# Fitting a helical minibinder around a target tryptophan

A tryptophan, offering a broad aromatic face and a ring NH for hydrogen bonding, marks the site on the T9SS C-terminal target domain-containing protein of Hymenobacter rubripertinctus. A 91-residue minibinder meets it with helices 1 and 3. Every structure and outcome here is a computed prediction, not a laboratory measurement.

Target sequence: MGRTVQVPGCQGYYFTVYPNPAQEEVTVASQSAAARLTEARTTVASDFDVTLYNGQGKALRQGRSQNGQLRLNLRGLRPGLYQIRARQGNKWENHQLQITQ

Starting binder: SAEMTAAFNKKNNLRRRFQDAIEAGDPRADNLERELDQAIAEYERLLNARSPEDPNYDIYKATLKLFKEPFRETKRLHRKLKKAQKAAASQ

Predicted complex (target, then binder):
């Protein structure tokens, strides 16, 4: 159930994760939305941390963004369902990621 | 299932609103924390009602674990900020 992108309306996501499904690489980018006024004022240009977990919740890879974006290498991972946690200060968000070959 | 999807979406919506309220110093954070606790408990009840042989069981369980862990940190932050606000109001 990594369907946080499909939560009702255009509200409430701090991060975008693409492509999904992904093969060799996935991009995690911070996003700004007019509906998130406090976030838009305080988080511009801030970097964030990303952890990739397998379907059992084990941490496999980690990275830190540069310029609001992180390209995470997926090579060597088996196809399947994974989860990504992105964290920027006290804000965090989980996304489901499908990895294909 | 539709019930799991609805519970998943509700907890994520409340998580965002709670995190935003804490950052803004909004006193509605107290109510949002209680609503989020209830939403997590509902997700957990739905998970516990599913067979461990359900092909999605592991991902549902991992989803809960990966949600609860940082949620505890967010609760601690909320308590720290409330104490700081109370101390400032006493001045």
């Amino acid at each position: 159930m990594g369907r946080t992108v499909q939560v009702p309306g255009c509200q409430g996501y701090y991060f975008t994760v693409y492509p999904n499904p992904a093969q060799e690489e996935v991009t995690v980018a911070s996003q700004s939305a007019a509906a998130r006024l406090t976030e838009a004022r305080t988080t511009v240009a801030s970097d964030f941390d990303v952890t990739l977990y397998n379907g059992q919740g084990k941490a496999l890879r980690q990275g830190r963004s540069q310029n609001g974006q992180l390209r995470l290498n997926l090579r060597g991972l088996r196809p399947g369902l994974y989860q990504i946690r992105a964290r920027q200060g006290n804000k965090w968000e989980n996304h489901q990621l499908q990895i294909t070959q | 299932s539709a019930e799991m999807t609805a519970a998943f979406n509700k907890k994520n919506n409340l998580r965002r609103r709670f995190q935003d309220a804490i950052e803004a110093g909004d006193p509605r954070a107290d109510n949002l924390e209680r609503e989020l606790d209830q939403a997590i408990a509902e997700y957990e009840r739905l998970l516990n009602a599913r067979s461990p042989e359900d092909p999605n069981y592991d991902i549902y369980k991992a989803t809960l674990k990966l949600f609860k862990e940082p949620f505890r940190e967010t609760k601690r932050l909320h308590r720290k900020l409330k104490k700081a606000q109370k101390a400032a109001a006493s001045q």

The tryptophan, target W92, initially touches binder R15, Q19, F67, P70 and T74. Nearby, binder D20 and E23 pair with target K91, and binder L66 rests on target Y53 and Q83. All edits are to the binder, each trial starting from the best design so far.

## Trial 1

D58->T + I59->F + L66->F + F67->R ranks far lower than the start. No reliable pose emerges. Larger rings at 59 and 66 may crowd target Q83, which both original side chains touch.

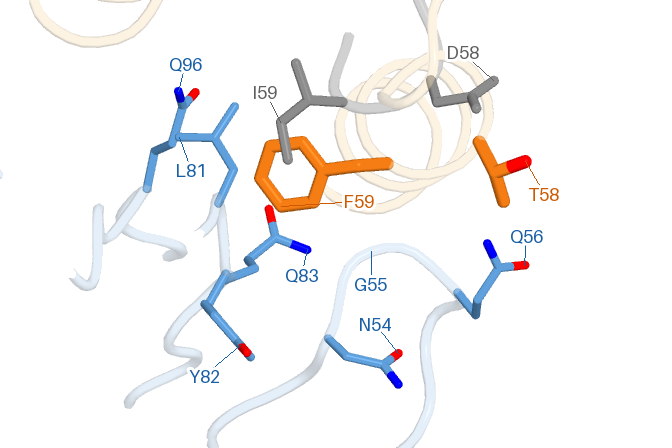
I59->F and D58->T near target G55, Q56 and Q83, with old side chains gray, new ones orange and target residues blue. Each close-up shows one of several predicted models, with close polar atoms joined by dashes; the text follows the consensus of the predictions, so the two can differ.

## Trial 2

Q38->A + P70->A substantially underperforms the start in silico. Position 38 has no stable target contact. Proline at 70 lies against target R85 and W92, whereas the smaller alanine reaches only W92. Binder L66 also loses its backbone hydrogen bonds, suggesting a wider disturbance.

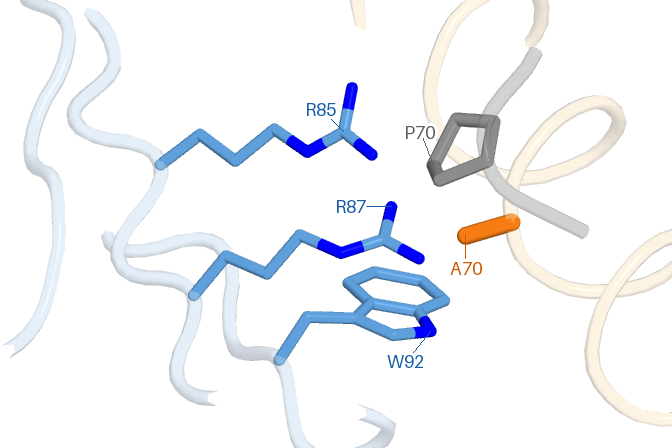
P70->A beside target R85, R87 and W92.

## Trial 3

N9->Q + R16->E + E23->F + L66->Y is far inferior to the start by the score. The binder cannot be placed confidently, leaving the cause unclear. Charge reversal beside target Y14 and extra bulk beside target Y53 are both candidates.

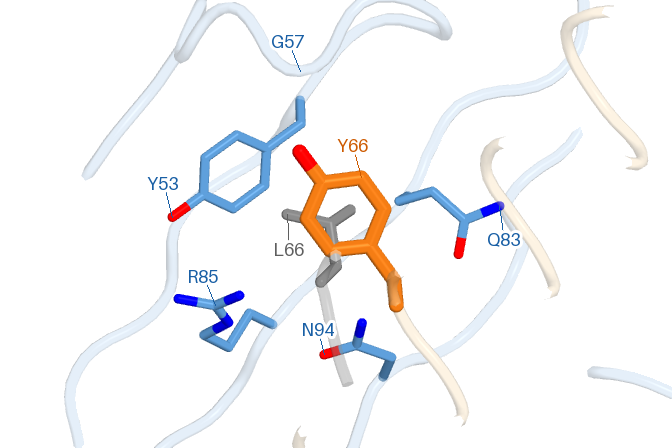
L66->Y near target Y53, Q83 and R85.

## Trial 4

With L46->V + P70->A, the design ranks far below the start. Position 46 lies off the interface, and alanine again misses target R85. Two similar outcomes implicate the loss of proline, although it is never tested alone.

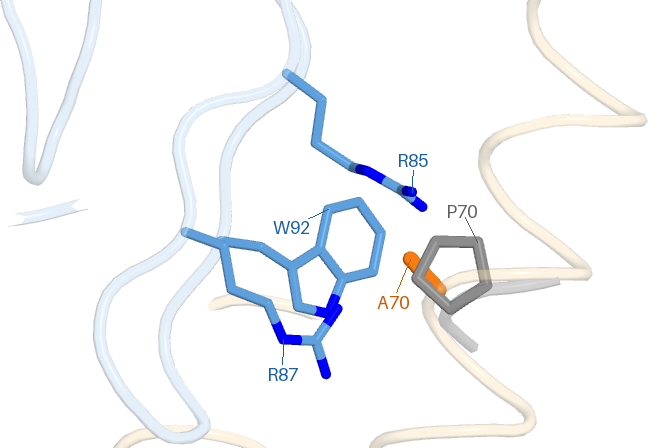
P70->A with target R85, R87 and W92.

## Trial 5

N9->F + Q19->M + D20->Y + L77->Q heavily underperforms the start in silico. Its pose is uncertain. Methionine cannot reproduce Q19's hydrogen bonds to target Y14 and W92, and tyrosine lacks D20's charge, so lost polar pairing may contribute.

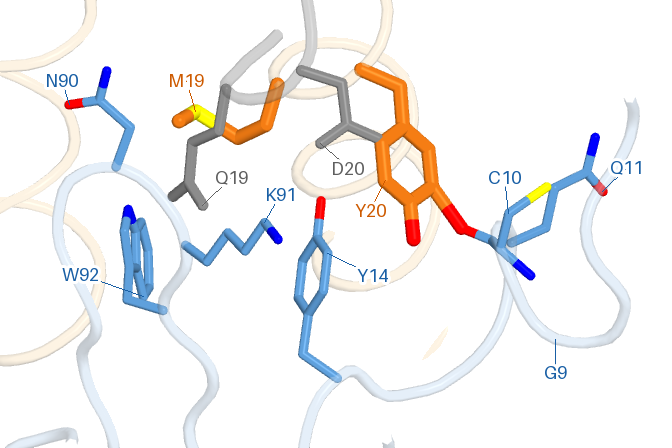
Q19->M and D20->Y near target Y14, K91 and W92.

## Trial 6

Y60->I + L66->T + P70->V + T74->V ranks much lower than the start. No dependable arrangement is predicted. The new side chains are all beta-branched, which may destabilize helix 3, and valine lacks the hydroxyl that T74 offers target W92.

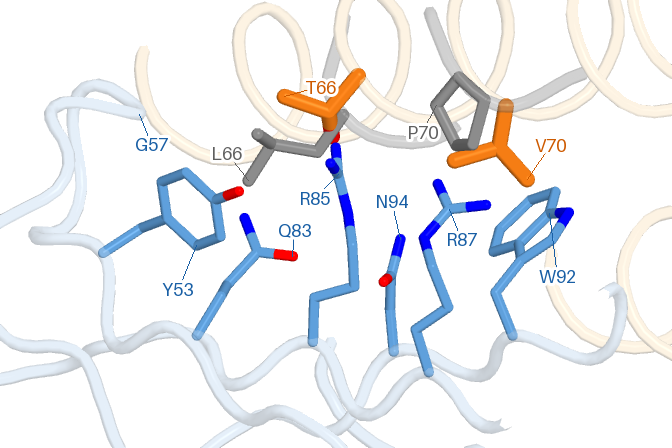
L66->T and P70->V, overlaid on the earlier design's pose, near target Y53, Q83 and W92.

## Trial 7

N9->D + R15->Q outperforms the start in silico, and both edits carry forward. Position 9 has no stable contact either way. R15's salt bridge to target E93 and hydrogen bond to the target W92 backbone disappear, and glutamine only grazes W92.

The binder shifts: its F8 now lies against target N94 and H95, and its N12 hydrogen-bonds to the N94 backbone. The shorter side chain at 15 may permit this seating, illustrating how an attractive local contact can be worth giving up.

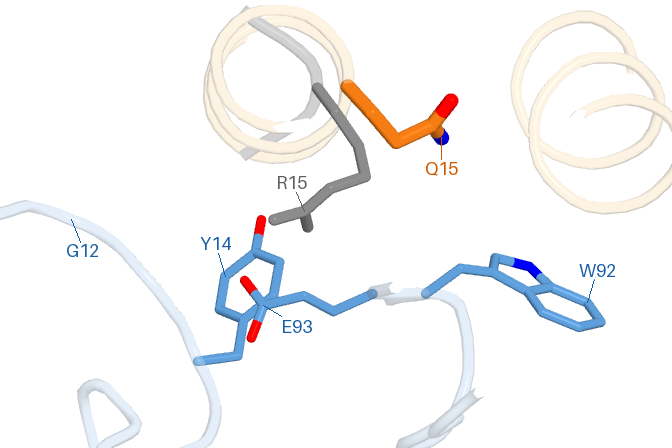
R15->Q beside target W92 and E93.

## Trial 8

By the score, F8->Y + D20->I + F67->H + P70->M is far inferior to the new best design so far. The pose is unresolved. An added hydroxyl may disturb F8's fit against target N94, H95 and Q96, while isoleucine cannot keep D20's hydrogen bond to target Y14.

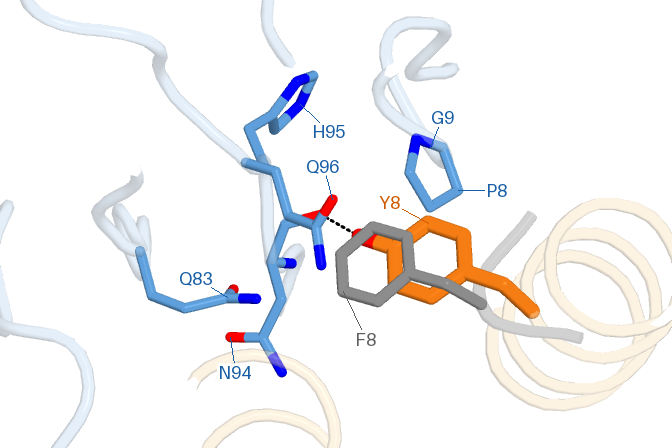
F8->Y near target N94, H95 and Q96.

## Trial 9

L66->P + P70->A ranks far below the best design so far. No reliable complex forms in the prediction. Proline lacks a backbone NH, so moving it along helix 3 plausibly distorts the stretch facing target Y53, Q83 and W92.

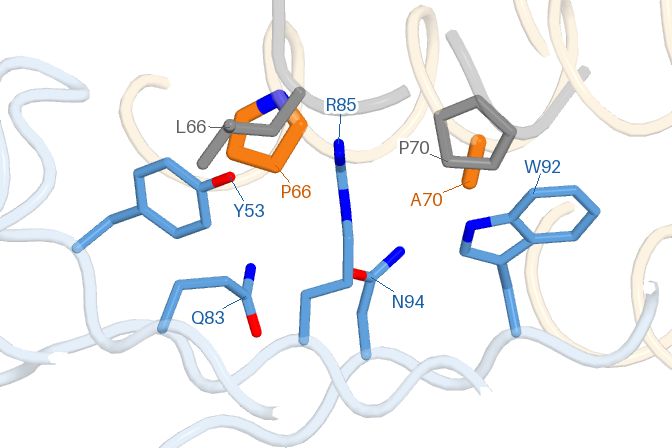
L66->P and P70->A near target Y53, Q83 and W92.

## Trial 10

R16->Q + D20->N + E69->G + E73->K underperforms by a wide margin in silico. Q16 and N20 still touch target Y14, but the salt bridges from D20 to target K91 and from E69 to target R85 vanish. Removing acids and adding lysine probably suits this basic surface poorly.

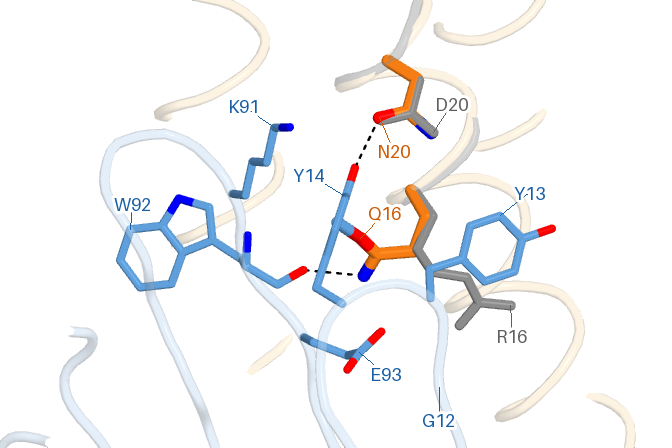
R16->Q and D20->N beside target Y13, Y14 and K91.

## Trial 11

The variant E23->D + E69->R + E73->S + L77->F ranks much lower. The pose shifts, though D23 retains the bridge to target K91. R69 loses target R85 and W92, S73 leaves W92, and F77 leaves target N90. Repulsion between the arginines may contribute.

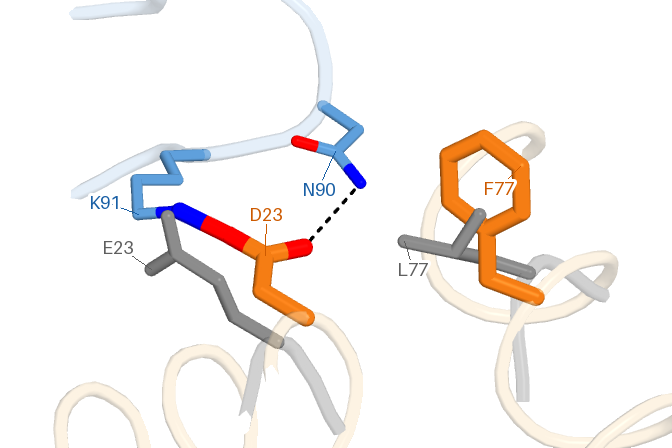
E23->D and L77->F near target N90 and K91.

## Trial 12

D58->G + A62->T + E73->D + L77->V is superior by the score and becomes the best design so far. Where A62 simply touches target Q56, threonine, with its hydroxyl, hydrogen-bonds to the target loop backbone at N54, G55 and G57. The shorter acid at 73 stays against target W92, adding a hydrogen bond to it and a salt bridge to target R87. G58 and V77 hardly reach the target, so the polar gains seem the likelier cause, though no edit is isolated.

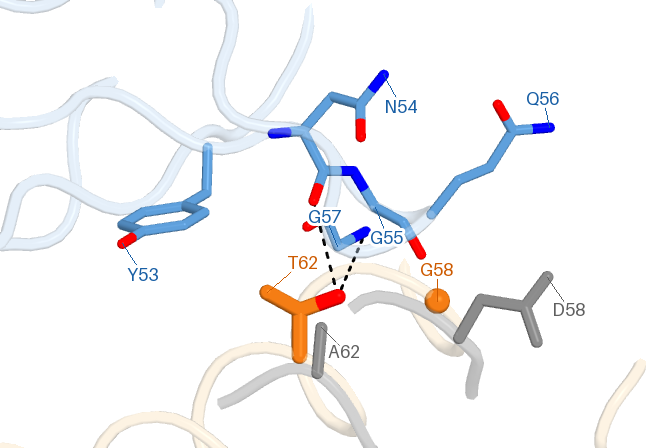
A62->T and D58->G beside target N54, G55, Q56 and G57.

## Trial 13

D9->H + L66->F + E69->Q + P70->Y ranks far lower than the trial 12 design. H9 gains a hydrogen bond to target Y13, as Y70 does to target R85 and N94. These gains may be outweighed by losing E69's bridge to R85 and L66's backbone bond to N94.

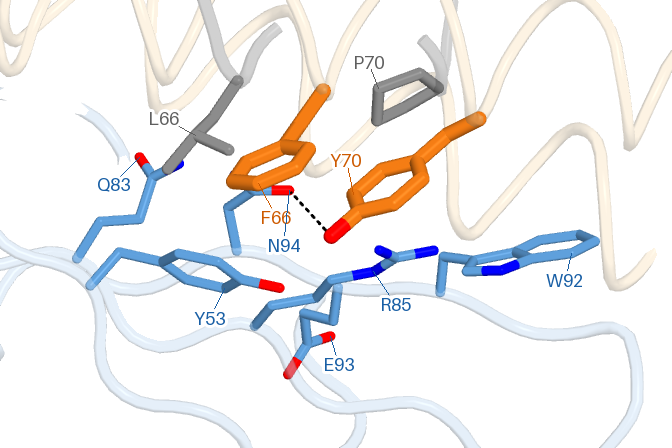
P70->Y and L66->F near target Y53, R85, W92 and N94.

## Trial 14

In silico, F8->H + D9->E + N13->E + E69->A greatly underperforms. Phenylalanine spans target Q83, N94, H95 and Q96, but the smaller, more polar histidine keeps only Q96. Alanine at 69 gives up target R85 and W92. Either loss could explain the drop.

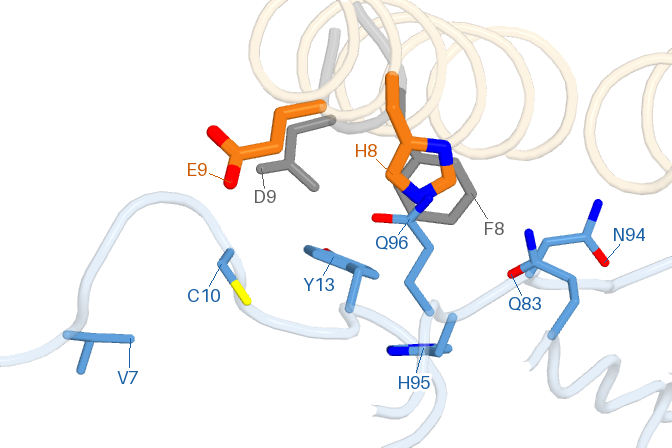
F8->H and D9->E near target Y13, N94, H95 and Q96.

## Trial 15

E23->R + T62->I + L66->I + P70->A is inferior by the score. R23 brings positive charge beside target K91, and I62 trades hydrogen bonds to the target loop for nonpolar contact. Both may hurt, but the contacts do not explain why this drop is smaller than in other trials with P70->A.

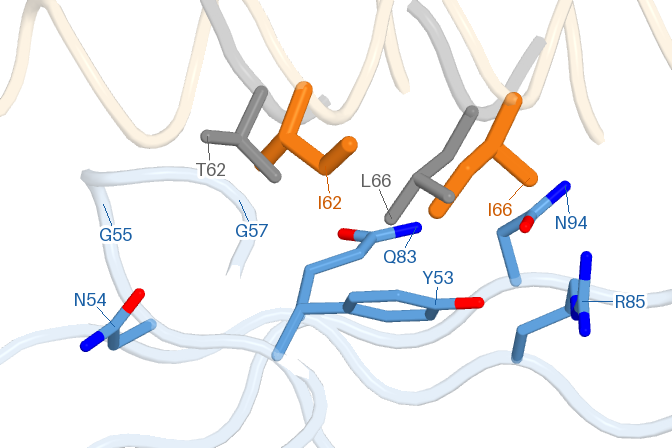
T62->I and L66->I beside target Y53, G57 and R85.

## Trial 16

F8->H + N12->Y ranks far below the best design so far. H8 makes no lasting contact, and Y12 leans on target E93 in place of N12's bond to the target N94 backbone. The result suggests that the contacts acquired in trial 7 matter.

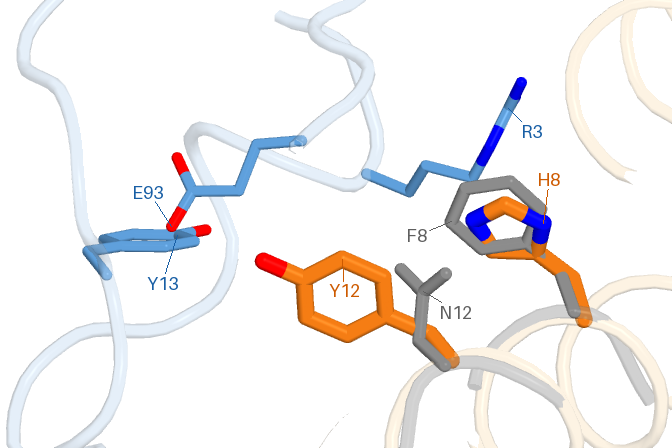
F8->H and N12->Y, with the old binder overlaid on the new pose, near target R3, Y13 and E93.

## Trial 17

N31->Q + A89->S ranks about level with the best design so far and is not kept. Neither position engages the target before or after, consistent with the lack of change.

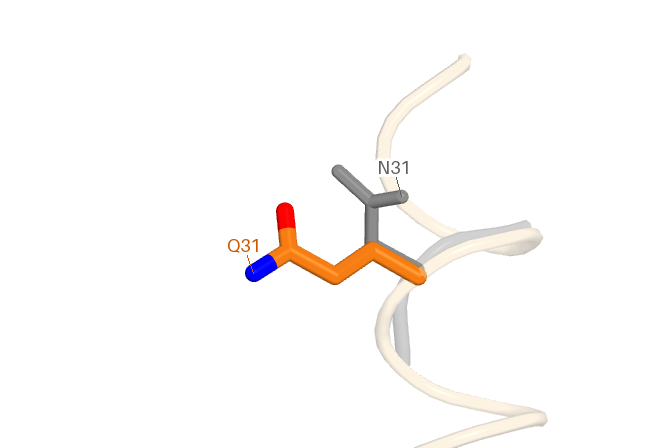
N31->Q, with no target residue near enough to draw.

## Trial 18

E23->M + L66->I is much inferior by the score. Methionine drops the bridge to target K91. I66 still touches target Y53 and Q83 but loses the backbone bond to target N94, while binder E69 and D73 each lose an interaction with target W92. Beta-branching may unsettle helix 3 here.

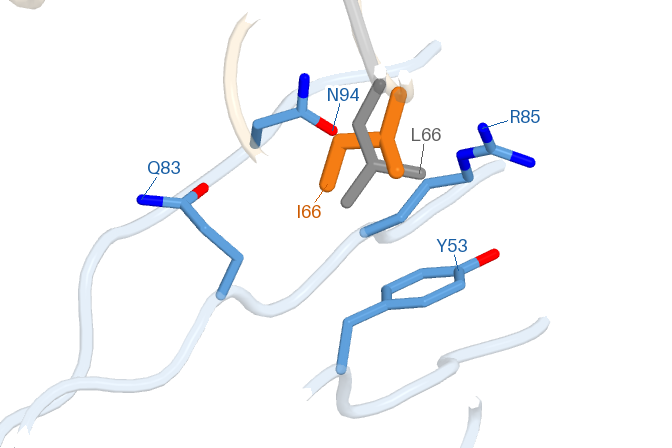
L66->I near target Y53, Q83 and N94.

## Trial 19

R16->F + E23->I leaves the ranking essentially unchanged and is not adopted. Phenylalanine loses R16's hydrogen bonds but remains against target Y13 and Y14. Isoleucine forfeits the bridge to target K91, suggesting that this bridge is dispensable, unless F16 compensates.

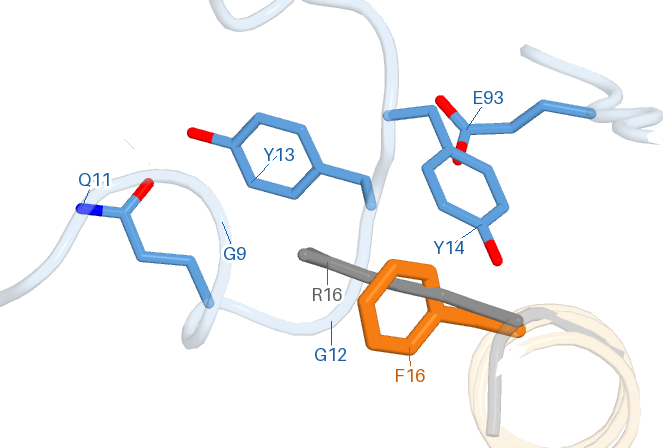
R16->F beside target G12, Y13 and Y14.

## What this target wants

The overall best is the trial 12 design, which ranks far higher than the start and has a confidently predicted interface. It carries N9->D + R15->Q + D58->G + A62->T + E73->D + L77->V.

Final binder: SAEMTAAFDKKNNLQRRFQDAIEAGDPRADNLERELDQAIAEYERLLNARSPEDPNYGIYKTTLKLFKEPFRDTKRVHRKLKKAQKAAASQ

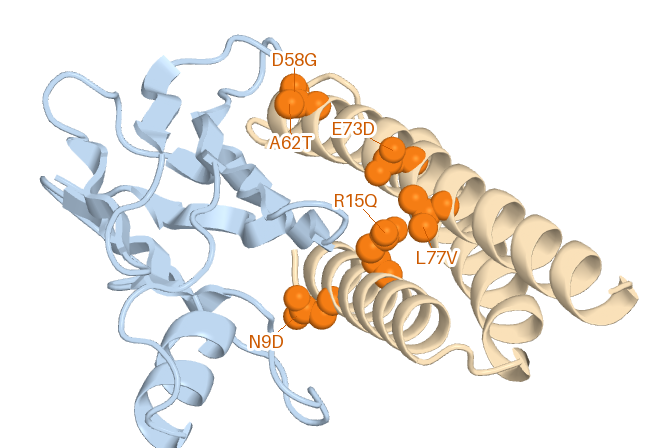
The final complex, with target pale blue, binder pale orange and side chains that differ from the start as orange spheres.

Because the edits come in groups, preferences at single positions are inferences. On binder helix 1, the predictions favor phenylalanine at 8 against target N94 through Q96, a small amide at 12 for the N94 backbone, and glutamine over arginine at 15. Polar side chains at 19 and 20 hydrogen-bond to target Y14. Position 16 appears to accept arginine or phenylalanine against the target's tyrosines, and 23 need not always be acidic.

On binder helix 3, they favor aliphatic I59 and L66 against target Q83, a hydroxyl at 62 for the target loop backbone, and proline at 70 against target W92. Acids at 69 and 73 flank that tryptophan and pair with target R85 and R87. The predictions disfavor designs that replace F8, L66 or P70, remove the acids at 20 or 69, or point positive charge toward the basic residues around target W92.